# Mutating an antibody Fv against a thioredoxin-like protein

The target was a thioredoxin-like fold domain-containing protein from a Caldilineaceae bacterium.

Target sequence: MIPNNIRVDDIYIDDICVDIYVADHCPICVYSHEMAEFIRAQFPAVILRVINIEAGRELIPEAVFATPTYMLNGRVWSLGNPSPAQVSEKLHRLLVETGREEVTT

Starting Fv: VH: EVQLVESGGGLVKPGGSLRLSCAASGFTFSDYIMSWVRQTPEKRLEWVATITPGGSGIYFPDSVQGRFTISRDNAKNSLYLQMNSLRAEDTAVYYCARDGDYEEYVLYPSWGQGTTVTVSS VL: DIVMTQTPLSLSVTPGQPASISCKSSQSLFNPIYNGLLNWYLQKPGQSPQLLIYLASNRASGVPDRFSGSGSGTDFTLKISRVEAEDVGVYYCLQALEFPVTFGGGTKVEIK

Predicted complex (target, then binder):
């Protein structure tokens, strides 16, 4: 019997997960840290992780070959930093589609 | 049109303190990473400090770490640099600089006119 | 820290002739997303620096097409196809790959 909700790394199948891969001493990643704070503030329903590829704590997906890299539910979303407007549009749409945010007129 | 106007420079003795200000206009100041860059009398350019839009990310080179503090007041469109324990090698023209848009990664497309700091006995 | 070395230290150019400035870094400035993380700035006499080229080869807004940037890895070049009087000043390269971000020592361009 297979459970309906399989837990892997505290992530459930219906969650919207954003992973931002960064590195130490990375001036480009300054923008990524600011984007992380933006997402935390504006989209609290999103599971956000900022992962330092040099910290050695996590397996780094093969698709992450440079920093910063943004992943959405395990798939590359952006190579390099997207704009706050692009992020807002994408996450608003996903939250509406999952019934977690109302459509704004 | 982006405008950055520095002020607060002057003559100060070694070990003294000075506070620089930068008044910004012509853009949404609260959306941008801001930096200080200095130019020594020998005309070398050196990065001095960077602060994120929300103020939570703050970065310094080793040469000023622990002596300089960067802050911003987004309601007043103002950037600040507090300089303590000043040394002769801190003598420079100090520029306020704005970073570019997130997605293009354009560093320092806009600079102020600079304010002169002289550290001398 | 990444050391940026510019050559020549100064350059005297007849109006209308080409000029070429070299910038070499102590380590590669390659990034798979952005390519070469090197910028060029011009400081005209009595002015603050102004951006000319970003990411090795992209001209900033309003910069004439006589300015071009090229290079990769550790070796970068700024070319001015026909030098004009308004091009006088000190040219600086900047690496944007890692903190501390560092500038080259400058190349002074004069008209003779």
């Amino acid at each position: 019997m297979i459970p309906n909700n399989i837990r892997v790394d505290d992530i459930y199948i219906d969650d919207i997960c954003v992973d931002i891969y960064v590195a130490d001493h990375c001036p480009i990643c300054v923008y990524s840290h600011e984007m992380a704070e933006f997402i935390r503030a504006q989209f609290p329903a999103v599971i956000l992780r900022v992962i330092n590829i040099e910290a050695g704590r996590e397996l780094i997906p093969e698709a992450v070959f440079a920093t910063p890299t943004y992943m959405l539910n395990g798939r590359v979303w952006s190579l390099g930093n997207p704009s706050p407007a692009q992020v807002s549009e994408k996450l608003h749409r996903l939250l509406v589609e999952t019934g977690r945010e109302e459509v704004t007129t | 049109e982006v405008q950055l106007v520095e002020s607060g420079g002057g003559l100060v003795k070694p070990g003294g303190s000075l506070r620089l200000s930068c008044a910004a206009s012509g853009f949404t100041f609260s959306d941008y990473i801001m930096s200080w860059v200095r130019q020594t009398p020998e005309k070398r350019l050196e990065w001095v400090a960077t602060i994120t839009p929300g103020g939570s990310g703050i970065y310094f080179p080793d040469s000023v770490q622990g002596r300089f503090t960067i802050s911003r007041d987004n309601a007043k469109n103002s950037l600040y640099l507090q300089m303590n324990s000043l040394r002769a090698e801190d003598t420079a023209v100090y520029y306020c600089a704005r970073d570019g848009d997130y997605e293009e990664y354009v560093l320092y497309p806009s600079w102020g006119q600079g304010t002169t700091v002289t550290v001398s006995s | 820290d990444i050391v940026m070395t510019q050559t020549p230290l100064s350059l005297s150019v007849t109006p209308g002739q080409p000029a070429s400035i070299s910038c070499k870094s102590s380590q590669s400035l390659f990034n798979p997303i952005y390519n070469g993380l090197l910028n060029w700035y011009l400081q005209k006499p009595g002015q603050s620096p102004q951006l000319l080229i970003y990411l090795a080869s992209n001209r900033a807004s309003g910069v004439p097409d006589r300015f071009s940037g090229s290079g990769s890895g550790t070796d970068f070049t700024l070319k001015i196809s026909r030098v004009e009087a308004e091009d006088v000043g000190v040219y600086y390269c900047l690496q944007a790959l890692e903190f501390p971000v560092t500038f080259g020592g400058g190349t002074k361009v004069e008209i003779k």

Binder residues are marked HC (heavy chain) or LC (light chain), and unmarked residues belong to the target. Numbering is sequential along each chain.

The site centred on helical residues P27, I28, V30, Y31 and E34, flanked by loops around H25, A66 and G80 to S83. The HC covered mainly V30 to M35, while the LC reached H25, P27, I28 and the A66 region.

All structures and binding changes described here were computed predictions, not experimental observations. Each mutant was compared with its parent sequence, the best design up to that point.

## HC P53D + HC Y105H

HC P53 rested against E34, and HC Y105 covered P27, I28 and Y31. The double mutant was predicted to bind far worse and could not be placed reliably on the target. Aspartate may have repelled E34, or histidine may have been too polar for its patch.

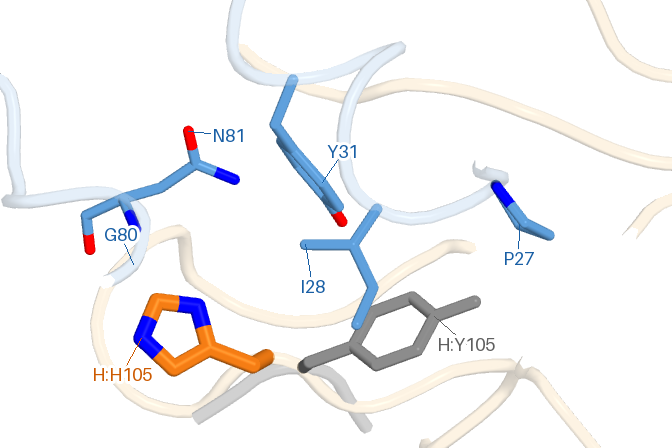
HC Y105H near target P27, I28 and Y31, with the old side chain gray, the new one orange and target residues blue. Throughout, dashed lines are the polar contacts of just the one model drawn; some don't hold up in repeat predictions, and the text doesn't count them.

## HC L107P

HC L107, in CDR-H3, had no stable contact with the target. Predicted binding was weaker with proline. It made no stable contact either, although the HC G54 backbone gained a hydrogen bond to E34 and HC E103 met S83. The contacts did not explain the loss.

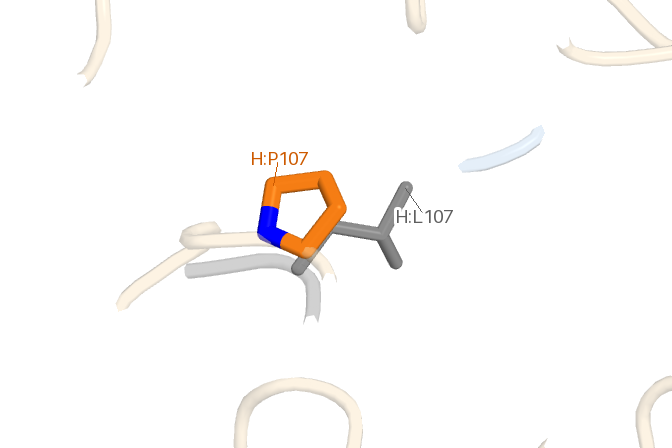
HC L107P, with no target residue close enough to draw.

## HC V106M + LC E98W + LC F99Y

HC V106 grazed Y31, and LC E98 grazed H25 and P27. LC F99 lay against H25, C26, P27 and V30, with a backbone hydrogen bond to H25. By the model, this mutant was much less likely to bind. No dependable pose emerged, perhaps because the larger side chains crowded the interface.

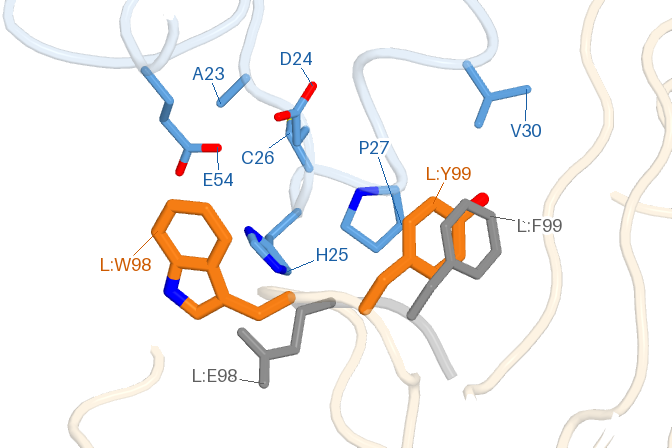
LC F99Y and LC E98W beside target H25, C26, P27 and V30.

## HC D101Y

HC D101 made only marginal contact with Y31. Tyrosine was predicted to weaken binding, and its position was uncertain. The aspartate may have mattered more to the shape of CDR-H3 than to direct recognition.

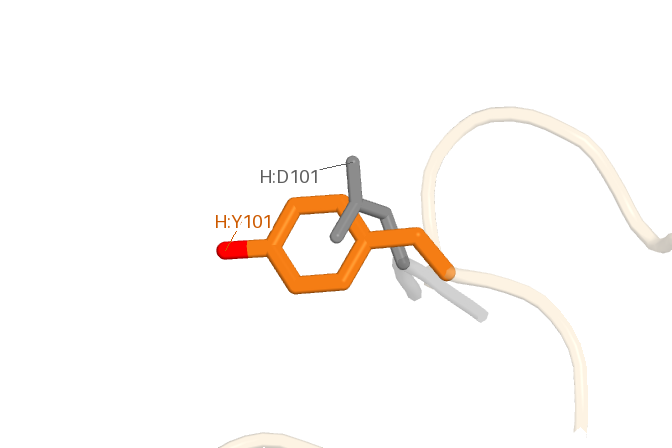
HC D101Y, with no target residue within drawing range.

## LC F99W

LC F99, in CDR-L3, contacted H25, C26, P27 and V30. The tryptophan mutant was predicted to bind better and became the parent sequence. It kept the backbone bond to H25 and the packing with H25, P27 and V30, though not C26. The broader indole ring probably covered this largely nonpolar patch more effectively.

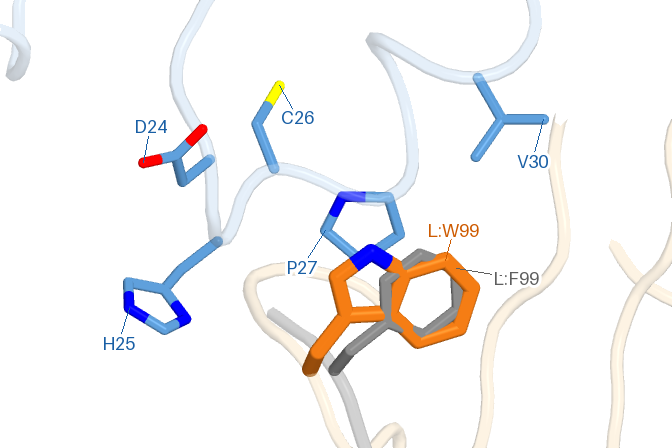
LC F99W beside target H25, C26, P27 and V30.

## HC Y59I + HC Y102L

HC Y59 touched V30, while HC Y102 spanned Y31, E34, M35 and P84. Predicted binding was much weaker, with no well-defined pose. Branched side chains may have fitted poorly where flat rings had lain, but neither mutation was tested alone.

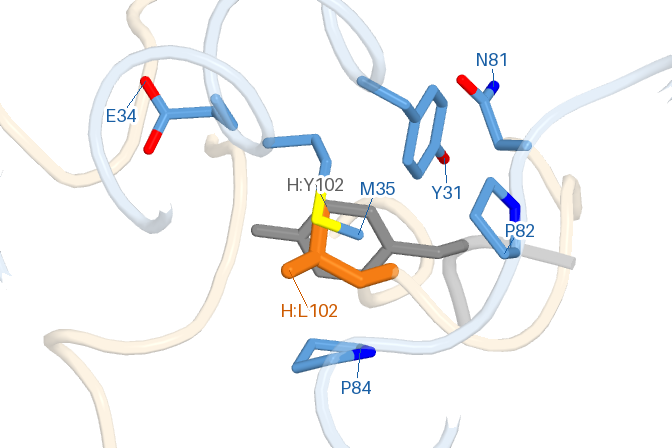
HC Y102L, laid onto the earlier design's pose, near target Y31, E34, M35 and P84.

## HC E103Y

HC E103 skimmed N81, P82 and S83. With tyrosine there, the Fv was less likely to bind, by the model. The ring settled against S83, and LC I33 reached P68. The added packing perhaps failed to offset the loss of a well-solvated charge at this polar edge.

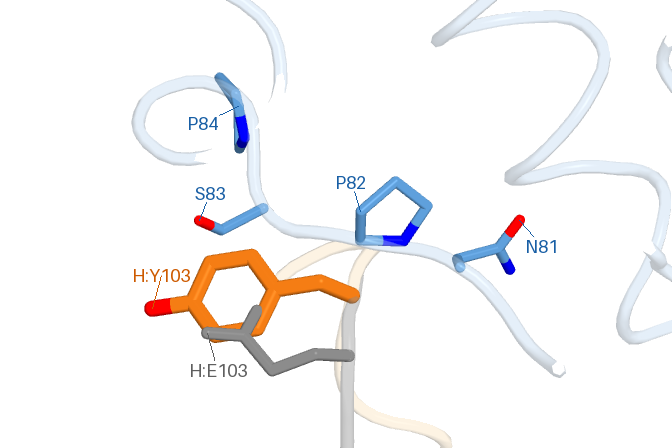
HC E103Y beside target N81, P82, S83 and P84.

## HC Y102P

HC Y102 sat among Y31, E34, M35 and P84. Proline left predicted binding about the same, and the parent sequence was retained. Of those contacts, only Y31 survived. A stiffer loop may have compensated for the lost packing.

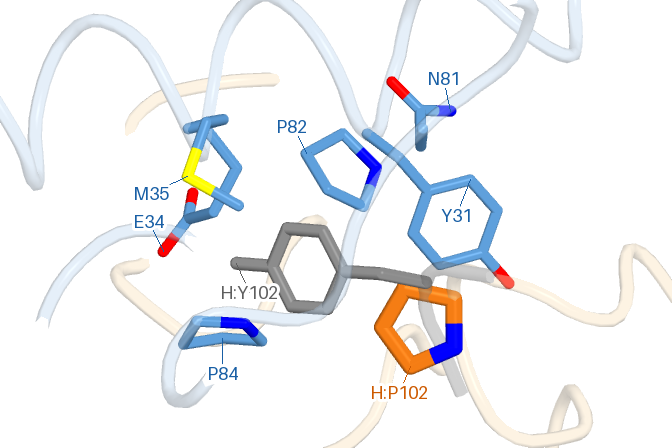
HC Y102P near target Y31, E34, M35 and P84.

## HC S56N + HC L107F + LC W99A

HC S56 lightly touched E37, as HC L107 did Y31, while LC W99 engaged H25, P27 and V30. The combination was predicted to weaken binding greatly and gave no reliable pose. Removing the indole was a plausible cause, though the HC mutations could have contributed.

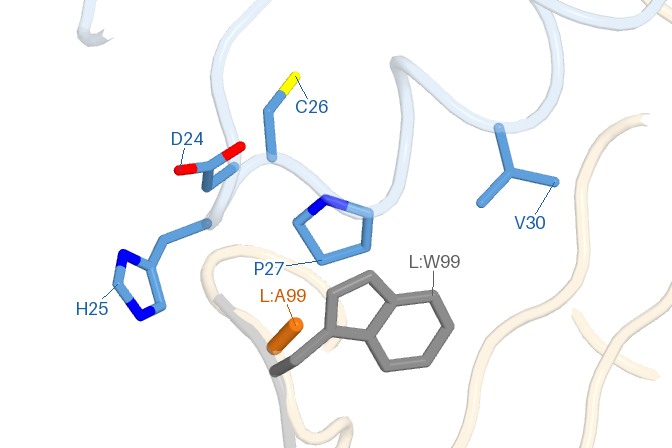
LC W99A beside target H25, P27 and V30.

## HC G100F + LC V101K

HC G100 brushed Y31, and LC V101 rested on P27. This mutant was predicted to bind far worse. HC F100 packed against Y31 with a backbone hydrogen bond, and LC K101 still met P27, but HC Y102 lost E34 and M35, and HC Y105 lost P27. The added bulk may have displaced CDR-H3, or lysine's charge may have suited the nonpolar patch poorly.

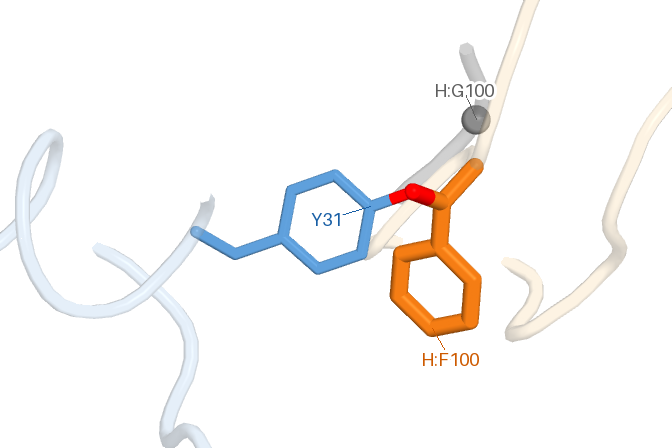
HC G100F next to target Y31.

## LC A96S

LC A96 was at the limit of contact with P27. Predicted binding was essentially unchanged, and the mutation was not kept. Serine remained just as peripheral, so its hydroxyl probably had little to engage.

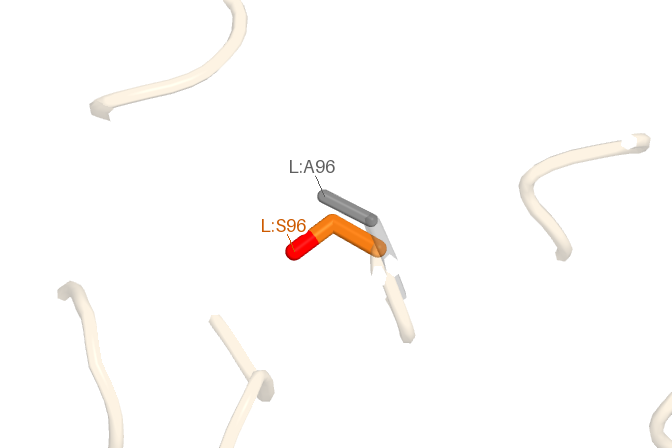
LC A96S, with no target residue near enough to show.

## HC G54S + HC G57F + HC Y105P

HC G54 grazed E34, HC G57 had no consistent partner, and HC Y105 covered P27, I28 and Y31. Together the mutations were predicted to strengthen binding, and all three entered the parent sequence.

HC S54 hydrogen-bonded to E34 through both backbone and side chain, HC F57 lay against H33 and E37, and HC P105 retained I28 and Y31. HC E103 gained P82 and a hydrogen bond to Q86, while HC Y102 lost E34. Wider coverage of the helix by CDR-H2 and a more constrained CDR-H3 could both have helped.

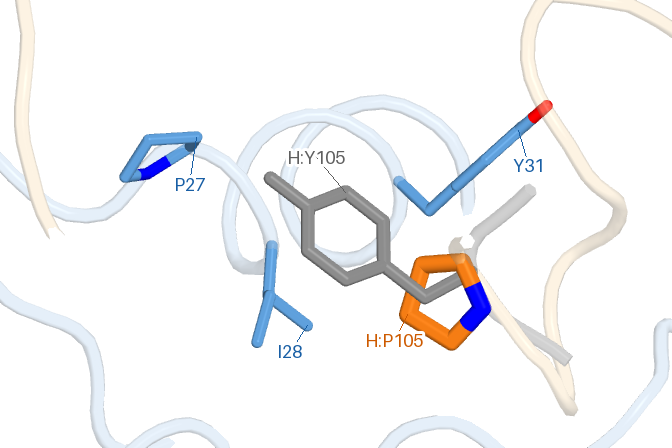
HC Y105P beside target P27, I28 and Y31.

## LC A96S in the new parent sequence

LC A96 still only brushed P27. By the model, the serine mutant was about as likely to bind as its parent, and it was set aside. Serine again hardly reached P27, and a new hydrogen bond from HC S54 to E37 brought no evident benefit.

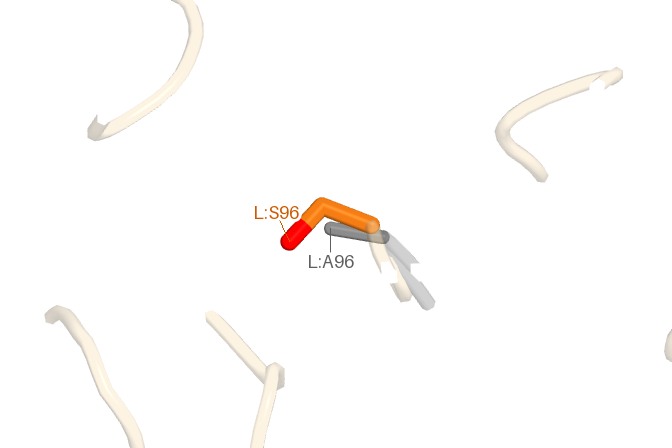
LC A96S, with no target residue close enough to appear.

## HC P105I

HC P105 lay against I28 and Y31. Isoleucine made predicted binding much weaker. It kept I28 but lost Y31, and HC E103 lost P82, although other contacts formed elsewhere. Since both side chains are nonpolar, proline's advantage probably lay in its compact shape or backbone constraint.

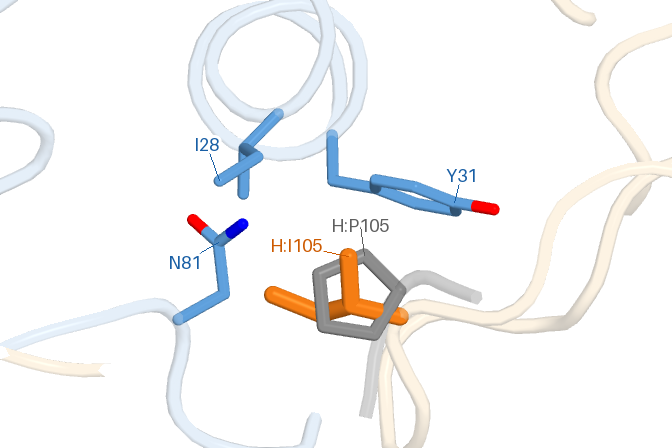
HC P105I near target I28, Y31 and N81.

## HC Y32W + HC Y102R

HC Y32 scarcely reached Y31, whereas HC Y102 now contacted Y31, M35, N81 and P84. The mutant was far less likely to bind, by the model. HC R102 formed a salt bridge with E34, and HC W32 found no steady partner. HC S54 lost its backbone bond to E34, and HC E103 lost P82 and Q86. The salt bridge and new hydrogen bonds elsewhere apparently could not offset the disruption, which either mutation might have caused.

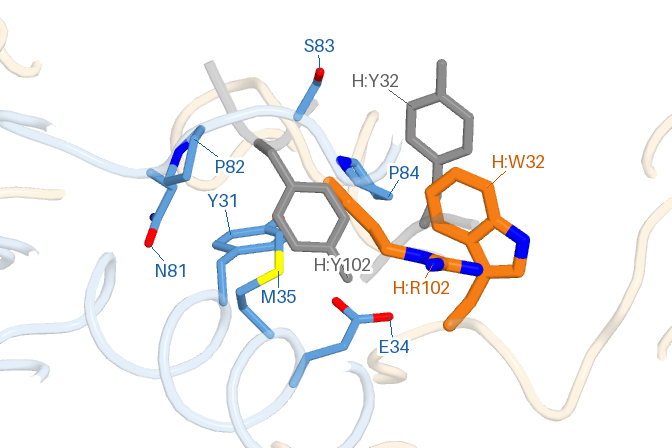
HC Y102R and HC Y32W with target Y31, E34, M35 and P84.

## HC T52S + HC S56R

HC T52 packed against E34 and hydrogen-bonded to it, while HC S56 just grazed it. Predicted binding was stronger, and this mutant became the parent sequence. HC S52 kept the hydrogen bond, HC R56 formed a salt bridge with E37, and HC P53 gained Y31. A positive charge likely suited this acidic face of the helix, though the two mutations were not separated.

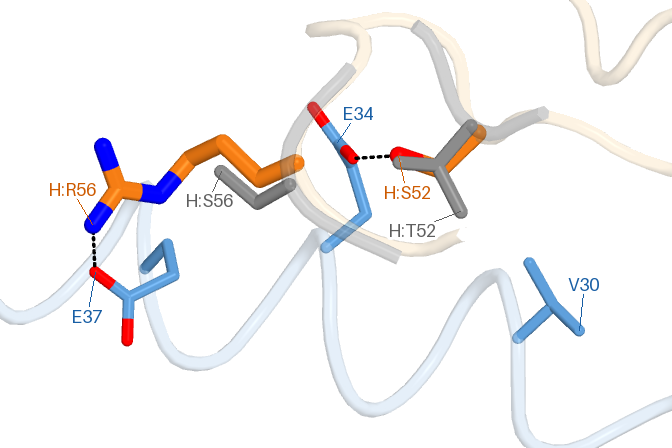
HC T52S and HC S56R beside target V30, E34 and E37.

## HC P105R + LC Y34F

HC P105 and LC Y34 both rested on I28. The pair of mutations was predicted to weaken binding sharply. LC F34 stayed on I28, but HC R105 only skimmed G80 and N81, and HC I33 and HC P53 lost their hold on Y31. Arginine was probably a poor match for this nonpolar spot, although the missing LC hydroxyl may also have mattered.

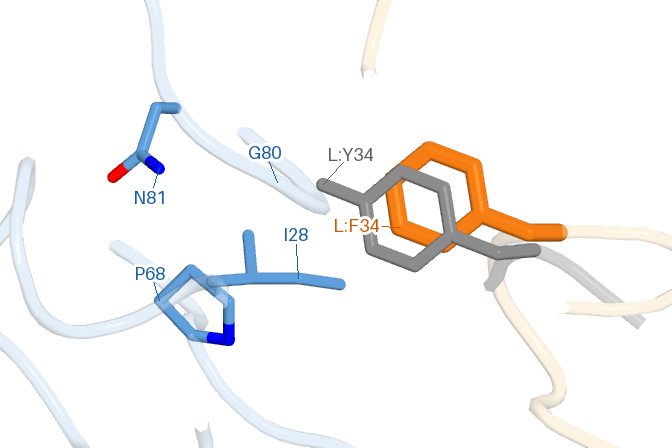
LC Y34F near target I28, P68, G80 and N81.

## HC Y102F

HC Y102 touched Y31, M35, N81 and P84. Without its hydroxyl, the Fv was predicted to bind worse. The ring traded M35 and N81 for P82 and S83, while HC E103 lost P82, S83 and Q86. Because proline had been tolerated in an earlier parent, displacement of the neighbouring glutamate seemed likelier than a strict need for the hydroxyl.

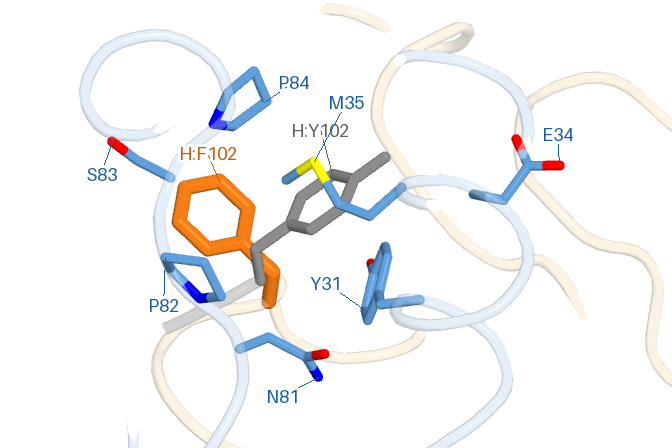
HC Y102F among target Y31, M35 and N81 to P84.

## The final design

The best design carried HC T52S + HC G54S + HC S56R + HC G57F + HC Y105P + LC F99W. It was predicted to bind far better than the starting Fv, with a confidently modelled interface.

Final Fv: VH: EVQLVESGGGLVKPGGSLRLSCAASGFTFSDYIMSWVRQTPEKRLEWVATISPSGRFIYFPDSVQGRFTISRDNAKNSLYLQMNSLRAEDTAVYYCARDGDYEEPVLYPSWGQGTTVTVSS VL: DIVMTQTPLSLSVTPGQPASISCKSSQSLFNPIYNGLLNWYLQKPGQSPQLLIYLASNRASGVPDRFSGSGSGTDFTLKISRVEAEDVGVYYCLQALEWPVTFGGGTKVEIK

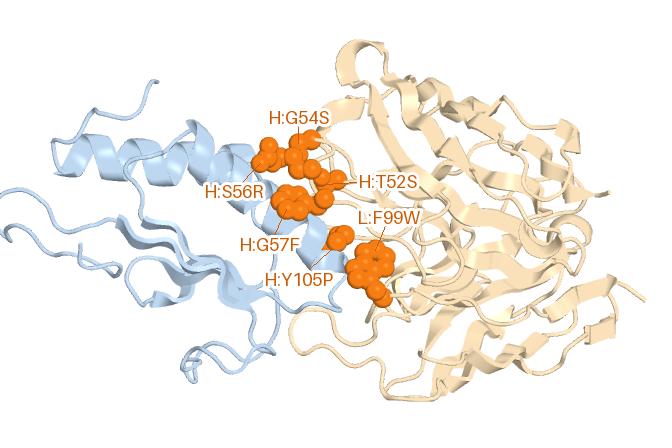
The final complex, with the target pale blue, the binder pale orange and side chains that differ from the start as orange spheres.

## What this target wanted from a binder

The predictions favored nonpolar cover from H25 to Y31: tryptophan at LC 99, with its backbone bonded to H25, valine at LC 101 against P27, and proline rather than isoleucine at HC 105 against I28. HC I33, HC Y59, LC Y34 and LC L37 completed this cover, while LC P32 and LC I33 extended it to A66.

Along the acidic face at E34 and E37, the favored combination was small hydrogen-bond donors at HC 52 and HC 54, a positive charge at HC 56 and an aromatic ring at HC 57. Toward N81 to Q86, tyrosine was preferred to phenylalanine at HC 102, and glutamate to tyrosine at HC 103.

The predictions argued against tyrosine at HC 101 and proline at HC 107, even though those positions had little target contact. They also disfavored combinations that stripped the ring from LC 99, added bulk at HC 100, placed an acid beside E34 or put positive charges near P27 and I28.